Client: How does a binder cover a greasy stretch of helix while satisfying the charged residues around it? That is the problem posed by this site on a periplasmic heavy metal sensor from Rhodocyclales.

The target is: MKIRFTTLLVLLALNAAPSLAEAPHEAHMKADTVDYALILPANLPHILRTANGQAGKLGLDEAQKQLVRELMAEAPLQVMSRLQKAEKLEQAIANDVLYQRQGVADIKSRLDELVRLKREATEAQIATVNRIQAAISEAQFRKLLKLAVADAH

My starting minibinder, of 73 residues, is: KRNLTPEEKEFFGLFERVLAYMILEDNGEDPSAVAGTLEPDETLESAERNAERLRQFVATPADFKELIEYLKS

Modelled complex:
């Protein structure tokens, strides 16, 4: 969120000079923004895509591959549904704070809901990791982590 | 298969639009072609963001379509 541009936003809408956003990275921020629940991907990497794409290198047997396919059906729905709703709340809260001068007390219930959504998304991410950990060997899991770090770039 | 939460059902209502966006991107076509299918509270920007989120889980639109068909069965 950009700080300190409050009053100018209204005036910029009328006489906007896109060059004031000389940092077109505002448009790029969506592509560069790390999308996460409560734990950064740098600390808790998304491993499911790698487990599916690198099943051969990991030496997954058929039961392990089947679990990964099941999780690819479930995990995006559990996580992304909550993060999408959280994003709408974040935008609404931020707009009310910045442009309607609302304080903490005014937004408390929506902030509580935002926390709930992000917590539940994080719990779903952790549960997915735990189901993989329960199904594959420790050696397979360590290799998965190495491959997932390489895959993330 | 299990019962979907309200949040998950809402995302199902969105997934076909996200899939169409991803297919256009993968084909090198202009994803703005999905604009006519968007709900009133959606934008091309939100579709792009949702496609980016989905790519963290699955690499291709075909994988996502298969997941959706699995969940519906």
């Amino acid at each position: 969120m950009k700080i300190r541009f409050t009053t100018l936003l209204v005036l910029l809408a009328l006489n906007a000079a896109p060059s004031l956003a000389e940092a077109p990275h505002e448009a790029h921020m969506k592509a560069d923004t790390v999308d996460y629940a409560l734990i950064l991907p740098a600390n808790l990497p998304h491993i499911l895509r790698t487990a599916n794409g690198q099943a051969g290198k990991l030496g997954l047997d058929e039961a392990q591959k089947q679990l990964v396919r099941e999780l690819m059906a479930e995990a995006p729905l559990q996580v992304m549904s909550r993060l999408q709703k959280a994003e709408k709340l974040e935008q609404a809260i931020a707009n009310d704070v910045l442009y309607q001068r609302q304080g903490v007390a005014d937004i408390k219930s929506r902030l509580d809901e935002l926390v709930r959504l992000k917590r539940e998304a994080t719990e779903a991410q952790i549960a997915t990791v735990n189901r993989i950990q329960a199904a594959i060997s420790e050696a397979q899991f360590r290799k998965l982590l190495k491959l997932a770090v390489a895959d993330a770039h | 298969k299990r019962n979907l939460t309200p949040e998950e059902k809402e995302f199902f209502g969105l997934f076909e639009r996200v899939l169409a966006y991803m297919i256009l991107e993968d084909n090198g076509e202009d994803p703005s072609a999905v604009a006519g299918t968007l709900e009133p509270d959606e934008t091309l920007e939100s579709a792009e963001r949702n496609a980016e989120r989905l790519r963290q889980f699955v690499a291709t639109p075909a994988d996502f379509k298969e997941l959706i068909e699995y969940l519906k069965s």

Consultant: We can compare each mutant with the parent sequence, meaning the best design so far. All the structures and binding effects I describe are computed predictions, not laboratory measurements.

Client: In the binder's first helix, F12 only grazes target L77. Is binding worse after F12I?

Consultant: No, it is predicted to be about the same, so the parent stays. Isoleucine also just brushes L77, and such a marginal contact probably matters little in this sequence.

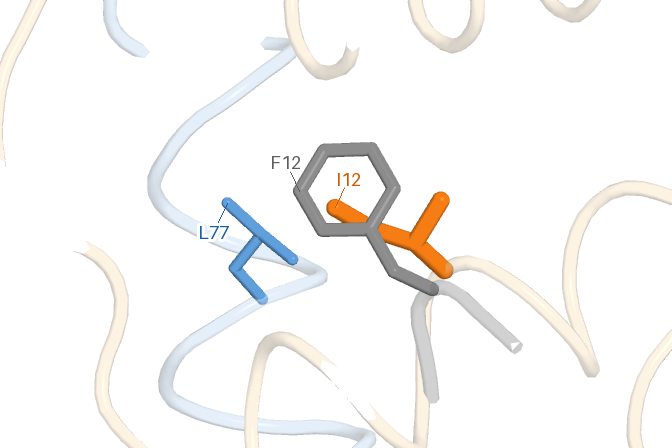
F12I beside target L77, with the old side chain gray, the new one orange and the target blue. In every panel, a dashed line is a polar contact in that particular model; the text goes by what most predictions agree on, which may be fewer bonds.

Client: Binder R2, R49 and D63 form salt bridges with target E74, E87 and R69 respectively, while binder A59 grazes target R49. Is R2M+R49K+A59G+D63L stronger?

Consultant: No, it is modelled as equivalent and is not kept. Lysine preserves the E87 bridge, glycine remains marginal, methionine finds no lasting partner, and leucine rests against target M72. The new packing may offset the lost bridges.

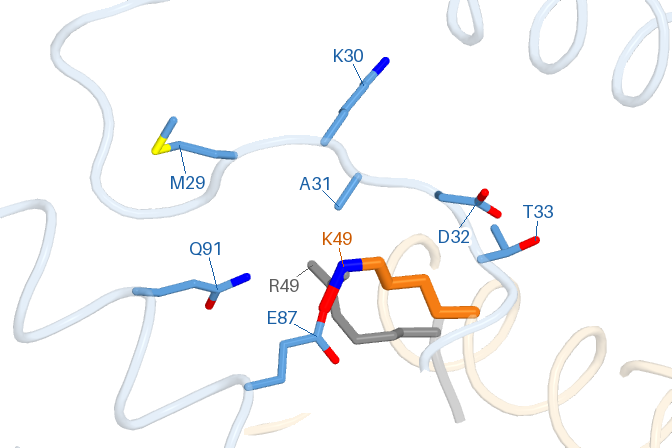
R49K near target K30, E87 and Q91.

Client: Binder E8 lies against target L77 and pairs with target R82. I need something at least as good as the parent sequence. Does E8L qualify?

Consultant: No, it is predicted to fall short. The mutant has no reliable placement, so its contacts cannot be read. This position may prefer a polar side chain.

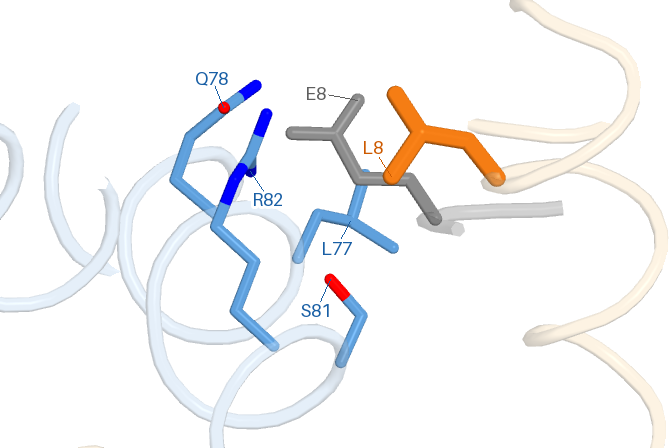
E8L with target L77, Q78, S81 and R82.

Client: Binder L54 and V58 touch target M80 and M72 respectively, binder E66 pairs with target R69, and binder Y70 has no stable partner. How does L54A+V58L+E66D+Y70F fare?

Consultant: It fares worse in the prediction, with no dependable bound arrangement. Shortening the side chains that reach M80 and R69 could be responsible, but the four replacements cannot be separated.

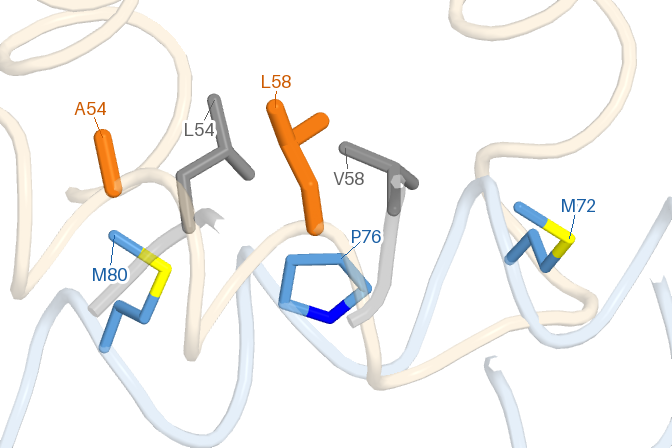
V58L and L54A, overlaid on the parent's pose, with target M72, P76 and M80.

Client: In the binder's third helix, E52 grazes target K30, and F57 covers target A75, P76, V79 and M80. In its fourth, L67 touches target M72 and A73, while I68 has no regular contact. What does E52R+F57Y+L67S+I68M do?

Consultant: It greatly improves predicted binding and becomes the parent sequence. Binder Y57 touches target H46, A75, P76 and M80, and its backbone hydrogen-bonds to that of target R49. Binder S67 keeps leucine's neighbours and hydrogen-bonds to the backbone of target R69. The arginine and methionine merely skim target T33 and A73. Adding polar bonds while retaining packing may explain the gain, though no single replacement can claim it.

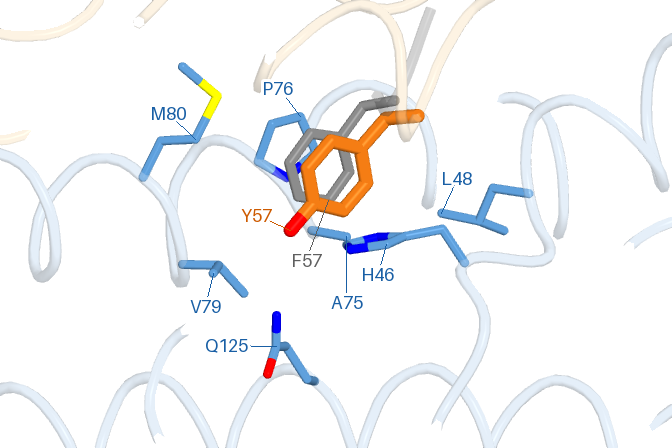
F57Y among target H46, L48, A75, P76, V79 and M80.

Client: Binder Q56 leans on target H46. Does Q56L make a worse binder?

Consultant: No, expected binding is about the same, and the parent stands. Leucine also leans on H46, suggesting that this contact does not need an amide.

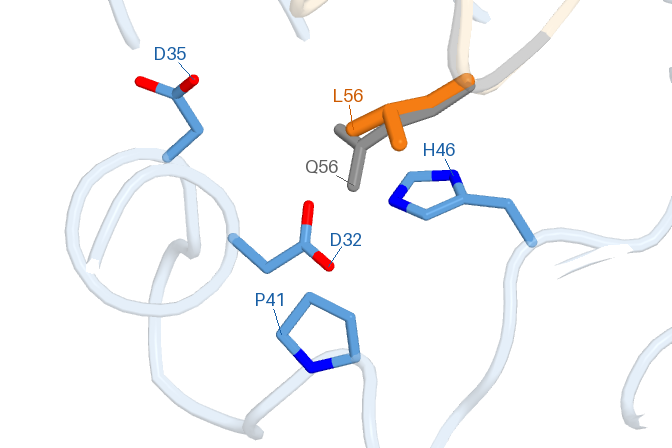
Q56L near target D35, P41 and H46.

Client: Binder F12 still only brushes target L77. Is F12I stronger in this parent sequence?

Consultant: No, it is computed to be equivalent and is not adopted. Isoleucine now settles against L77, perhaps balancing the loss of bonds from binder E8 to target Q78 and binder E66 to target R69.

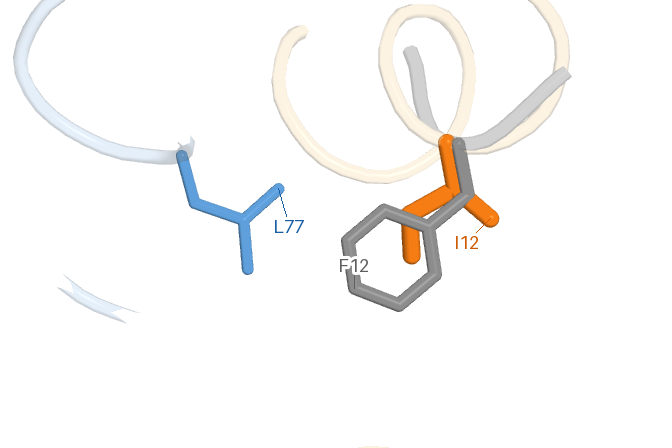
F12I beside target L77, with the parent overlaid on the new pose.

Client: Binder E8 now touches target L77, hydrogen-bonds to target Q78 and sits near the like charge of target E74. Does E8V at least match the parent?

Consultant: No, its predicted binding falls short. Valine touches L77 and Q78, but the binder shifts and its S67 loses the bond to target R69. Both hydrophobic replacements here do worse, so glutamate's polarity probably suits this spot.

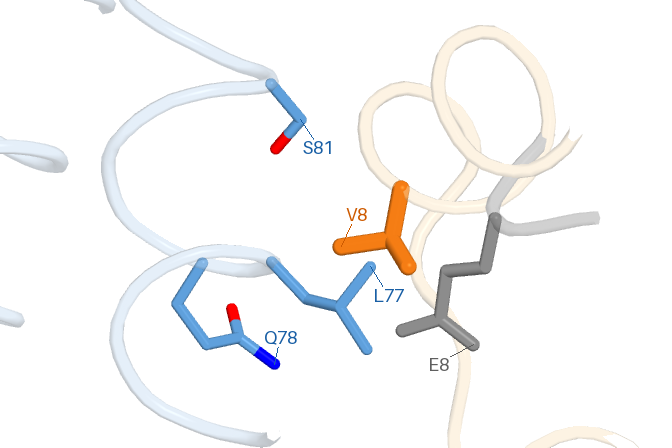
E8V with target L77, Q78 and S81.

Client: In the first helix, binder F15 covers target P76, L77 and M80. How does F15I compare?

Consultant: About equally in the model, so phenylalanine stays. Isoleucine makes no persistent contact, but binder M68 and Y70 gain packing against target A73 and R69 respectively, which may compensate.

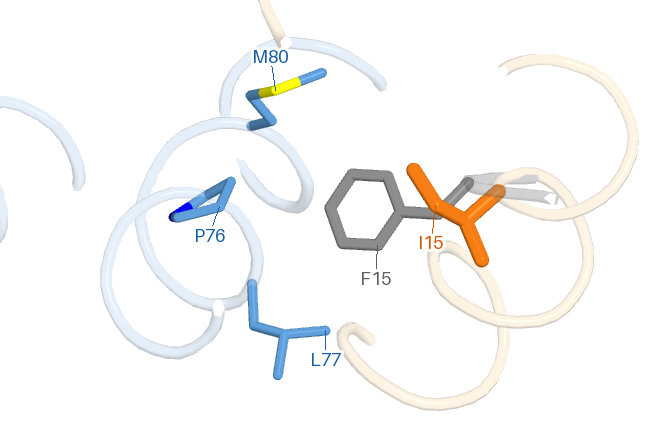
F15I with target P76, L77 and M80.

Client: Besides that F15 patch, binder E45 lies near the like-charged target E26, and binder L71 touches target A73. Binder R53 rests on target M80 and bridges target D35 and E87. How would you characterise F15W+E45Y+R53F+L71I?

Consultant: Severely impaired binding is predicted, with no trustworthy placement. Phenylalanine cannot replace arginine's pairing with two carboxylates, which makes R53F a suspect, but the bulky tryptophan or the other replacements could contribute.

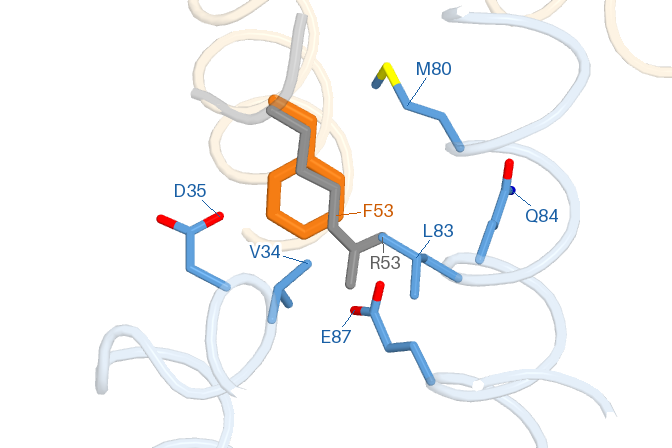
R53F among target D35, M80, L83 and E87.

Client: Binder D41 pairs with target K88, and binder V58, S67 and L71 line the target's R69, M72 and A73 stretch. Is binding worse after D41E+V58M+S67Q+L71K?

Consultant: Yes, it is predicted to be far worse, and the bound arrangement is uncertain. Longer side chains may crowd this stretch, and lysine brings charge to a nonpolar contact, but neither cause is isolated.

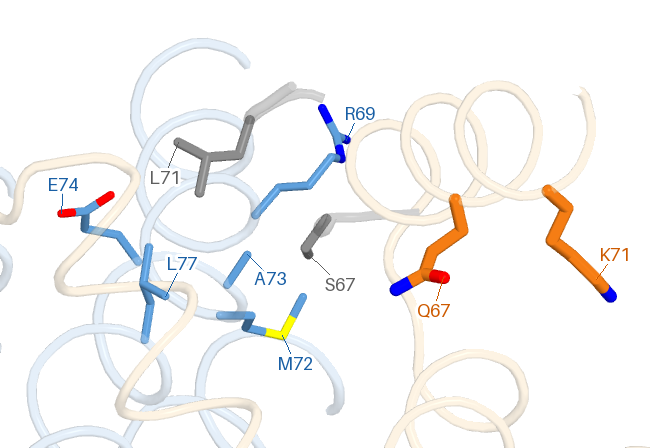
S67Q and L71K, overlaid on the parent's pose, near target R69, M72, A73 and L77.

Client: Binder F11 spans target L77, M80, S81 and Q84. Binder E45 is near target E26, and binder Q56 and Y57 share target H46. Is F11T+E45A+Q56L+Y57F stronger?

Consultant: No, it is modelled as weaker. Threonine keeps only L77 and S81, alanine has no lasting partner, and leucine touches target V34 and H46. Phenylalanine retains the backbone bond to target R49 but trades H46 for target V79. Q56L alone is neutral, so losing tyrosine's hydroxyl is one candidate among the other changes.

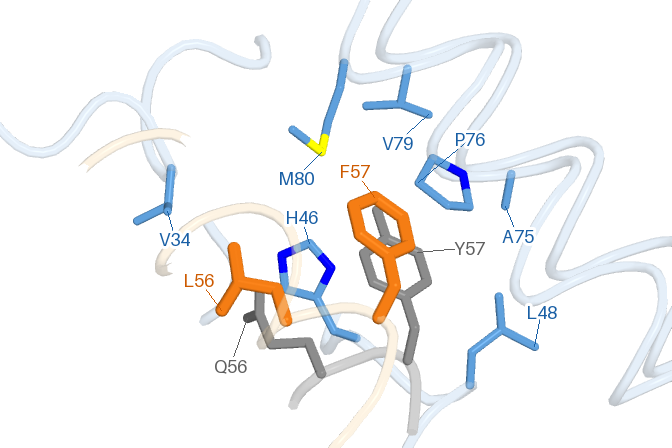
Y57F and Q56L near target V34, H46, P76 and V79.

Client: Does F11V alone, replacing that ring on target L77, M80, S81 and Q84, meet the parent's standard?

Consultant: No, it is expected to fall short. Valine reaches only L77 and S81, and binder R2 and E8 lose their bonds to target E74 and Q78. A small nonpolar side chain may offer nothing to offset those losses.

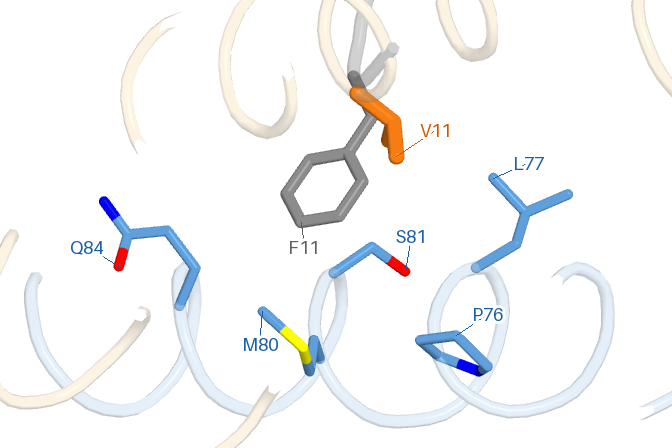
F11V with target L77, M80, S81 and Q84.

Client: Binder Y57 nestles among target H46, A75, P76 and M80. How does Y57I fare?

Consultant: Far worse in the prediction, with no convincing docked position. A short, branched side chain probably cannot fill the space that either aromatic ring occupies.

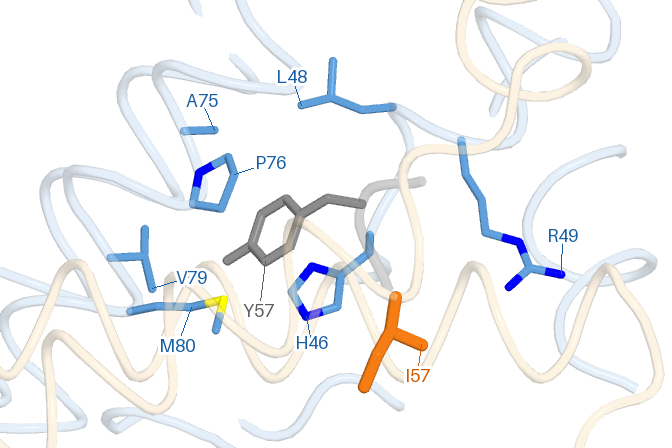
Y57I, overlaid on the parent's pose, among target H46, R49, A75, P76 and M80.

Client: Returning to binder F11 and its patch from target L77 to Q84, what is the outcome of F11T alone?

Consultant: Predicted binding improves, and this mutant becomes the parent sequence. Threonine touches target L77 and S81, and binder A59 gains contact with target N52. Valine touches the same pair yet does worse, so those contacts don't explain the difference. Threonine's hydroxyl may better suit a partly exposed spot beside serine. The earlier combination containing F11T presumably suffers from its other replacements.

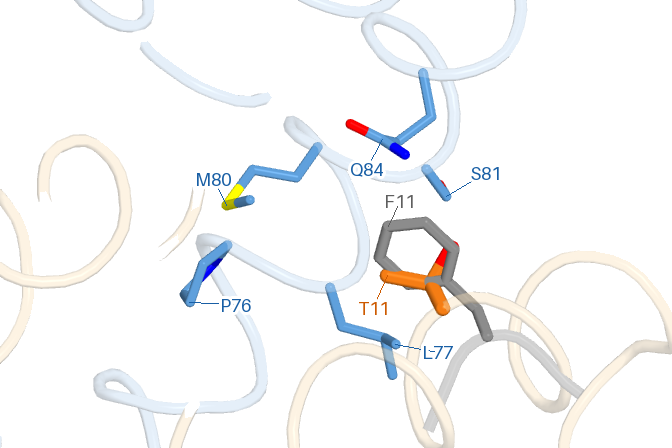
F11T with target L77, M80, S81 and Q84.

Client: L4, in the binder's opening loop, hardly reaches target L77. Is binding worse after L4K?

Consultant: Yes, the computed binding is far worse. Lysine finds no stable partner, binder R2 loses its bridge to target E74, and binder E8 and A59 lose contact with target L77 and N52. Leucine may help position the loop, since its own slight contact cannot explain so large a drop.

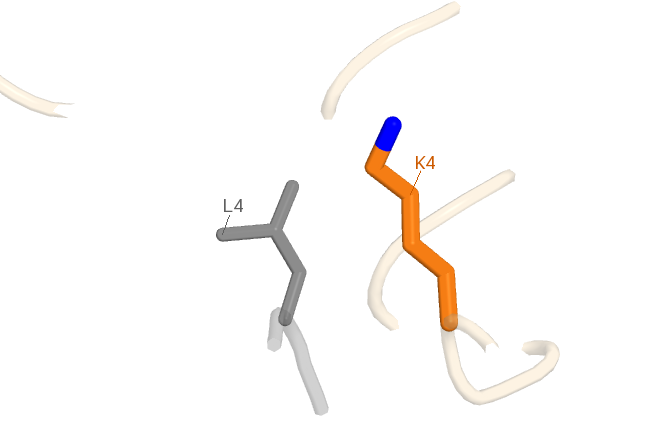
L4K, with the parent overlaid on the new pose and no target residue near enough to draw.

Client: Binder L14, in the first helix, rests on target Q84. Is L14F stronger?

Consultant: No, it is predicted to be weaker. The ring reaches target M80 as well as Q84, but binder E8 and T11 leave target L77, and binder R2 loses its salt bridge. The extra bulk may pry the start of the helix away.

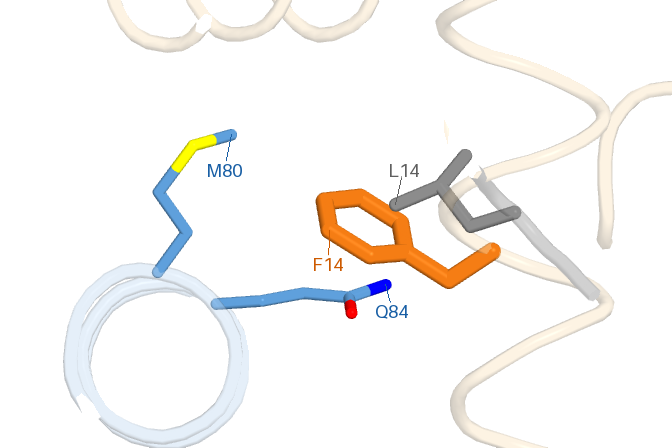
L14F beside target M80 and Q84.

Client: With T11 in the binder, its F12 still only skims target L77. Is F12I at least as good as this parent?

Consultant: Yes, it is predicted to surpass it, and it is kept. Isoleucine still only skims L77, but binder E8 regains its bond to target Q78, and binder R53 and V58 gain packing on target L83 and M72, while some other contacts disappear. Since F12I is neutral beside F11, the benefit is probably indirect and dependent on the neighbouring threonine.

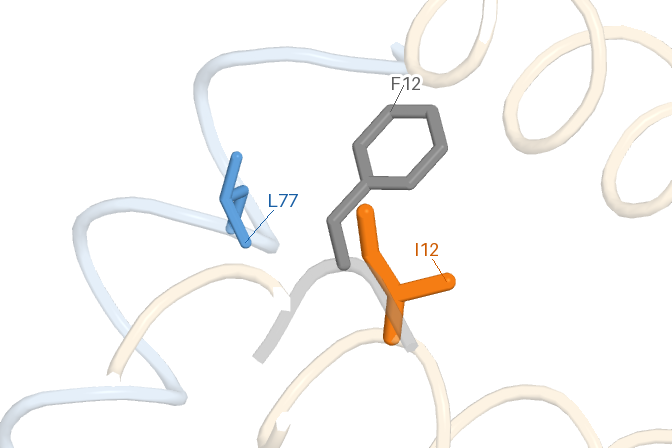
F12I beside target L77.

Client: Which design is best overall?

Consultant: That mutant, which carries F11T+F12I+E52R+F57Y+L67S+I68M. It has a confidently modelled interface and is predicted to bind far better than the start.

Its sequence is: KRNLTPEEKETIGLFERVLAYMILEDNGEDPSAVAGTLEPDETLESAERNARRLRQYVATPADFKESMEYLKS

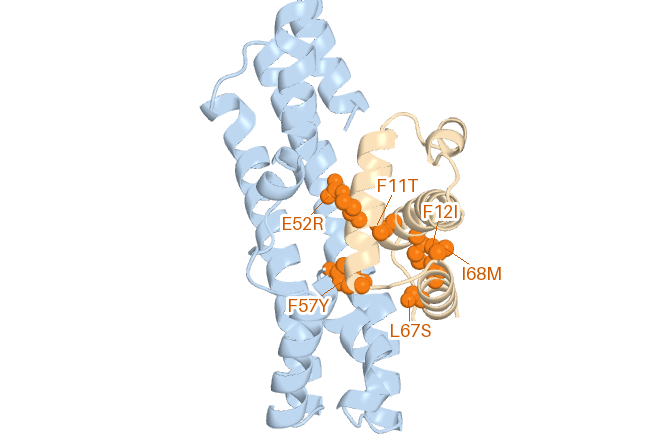
The final complex, with the target pale blue, the binder pale orange and side chains that differ from the start as orange spheres.

Client: So what does this target want from a binder?

Consultant: The predictions favor nonpolar cover for target M72, A73, P76, L77 and M80, supplied by binder F15, L54, Y57, V58 and L71. The clearest preference is for an aromatic ring at binder position 57, where tyrosine also reaches target H46. Around that core, charges are matched: binder R53 with target D35, binder R49 with target E87, and binder E7, E10 and D41 with target K85 or K88, though none is tested alone.

On the binder, they also favor leucine at 4 and 14, glutamate at 8, and threonine at 11 together with isoleucine at 12. Serine at 67 offers a hydrogen bond to the target backbone, although its benefit is seen only in combination. Position 15 tolerates isoleucine, and 56 leucine. They argue against lysine at 4, aliphatic side chains at 8, valine at 11, phenylalanine at 14 and isoleucine at 57.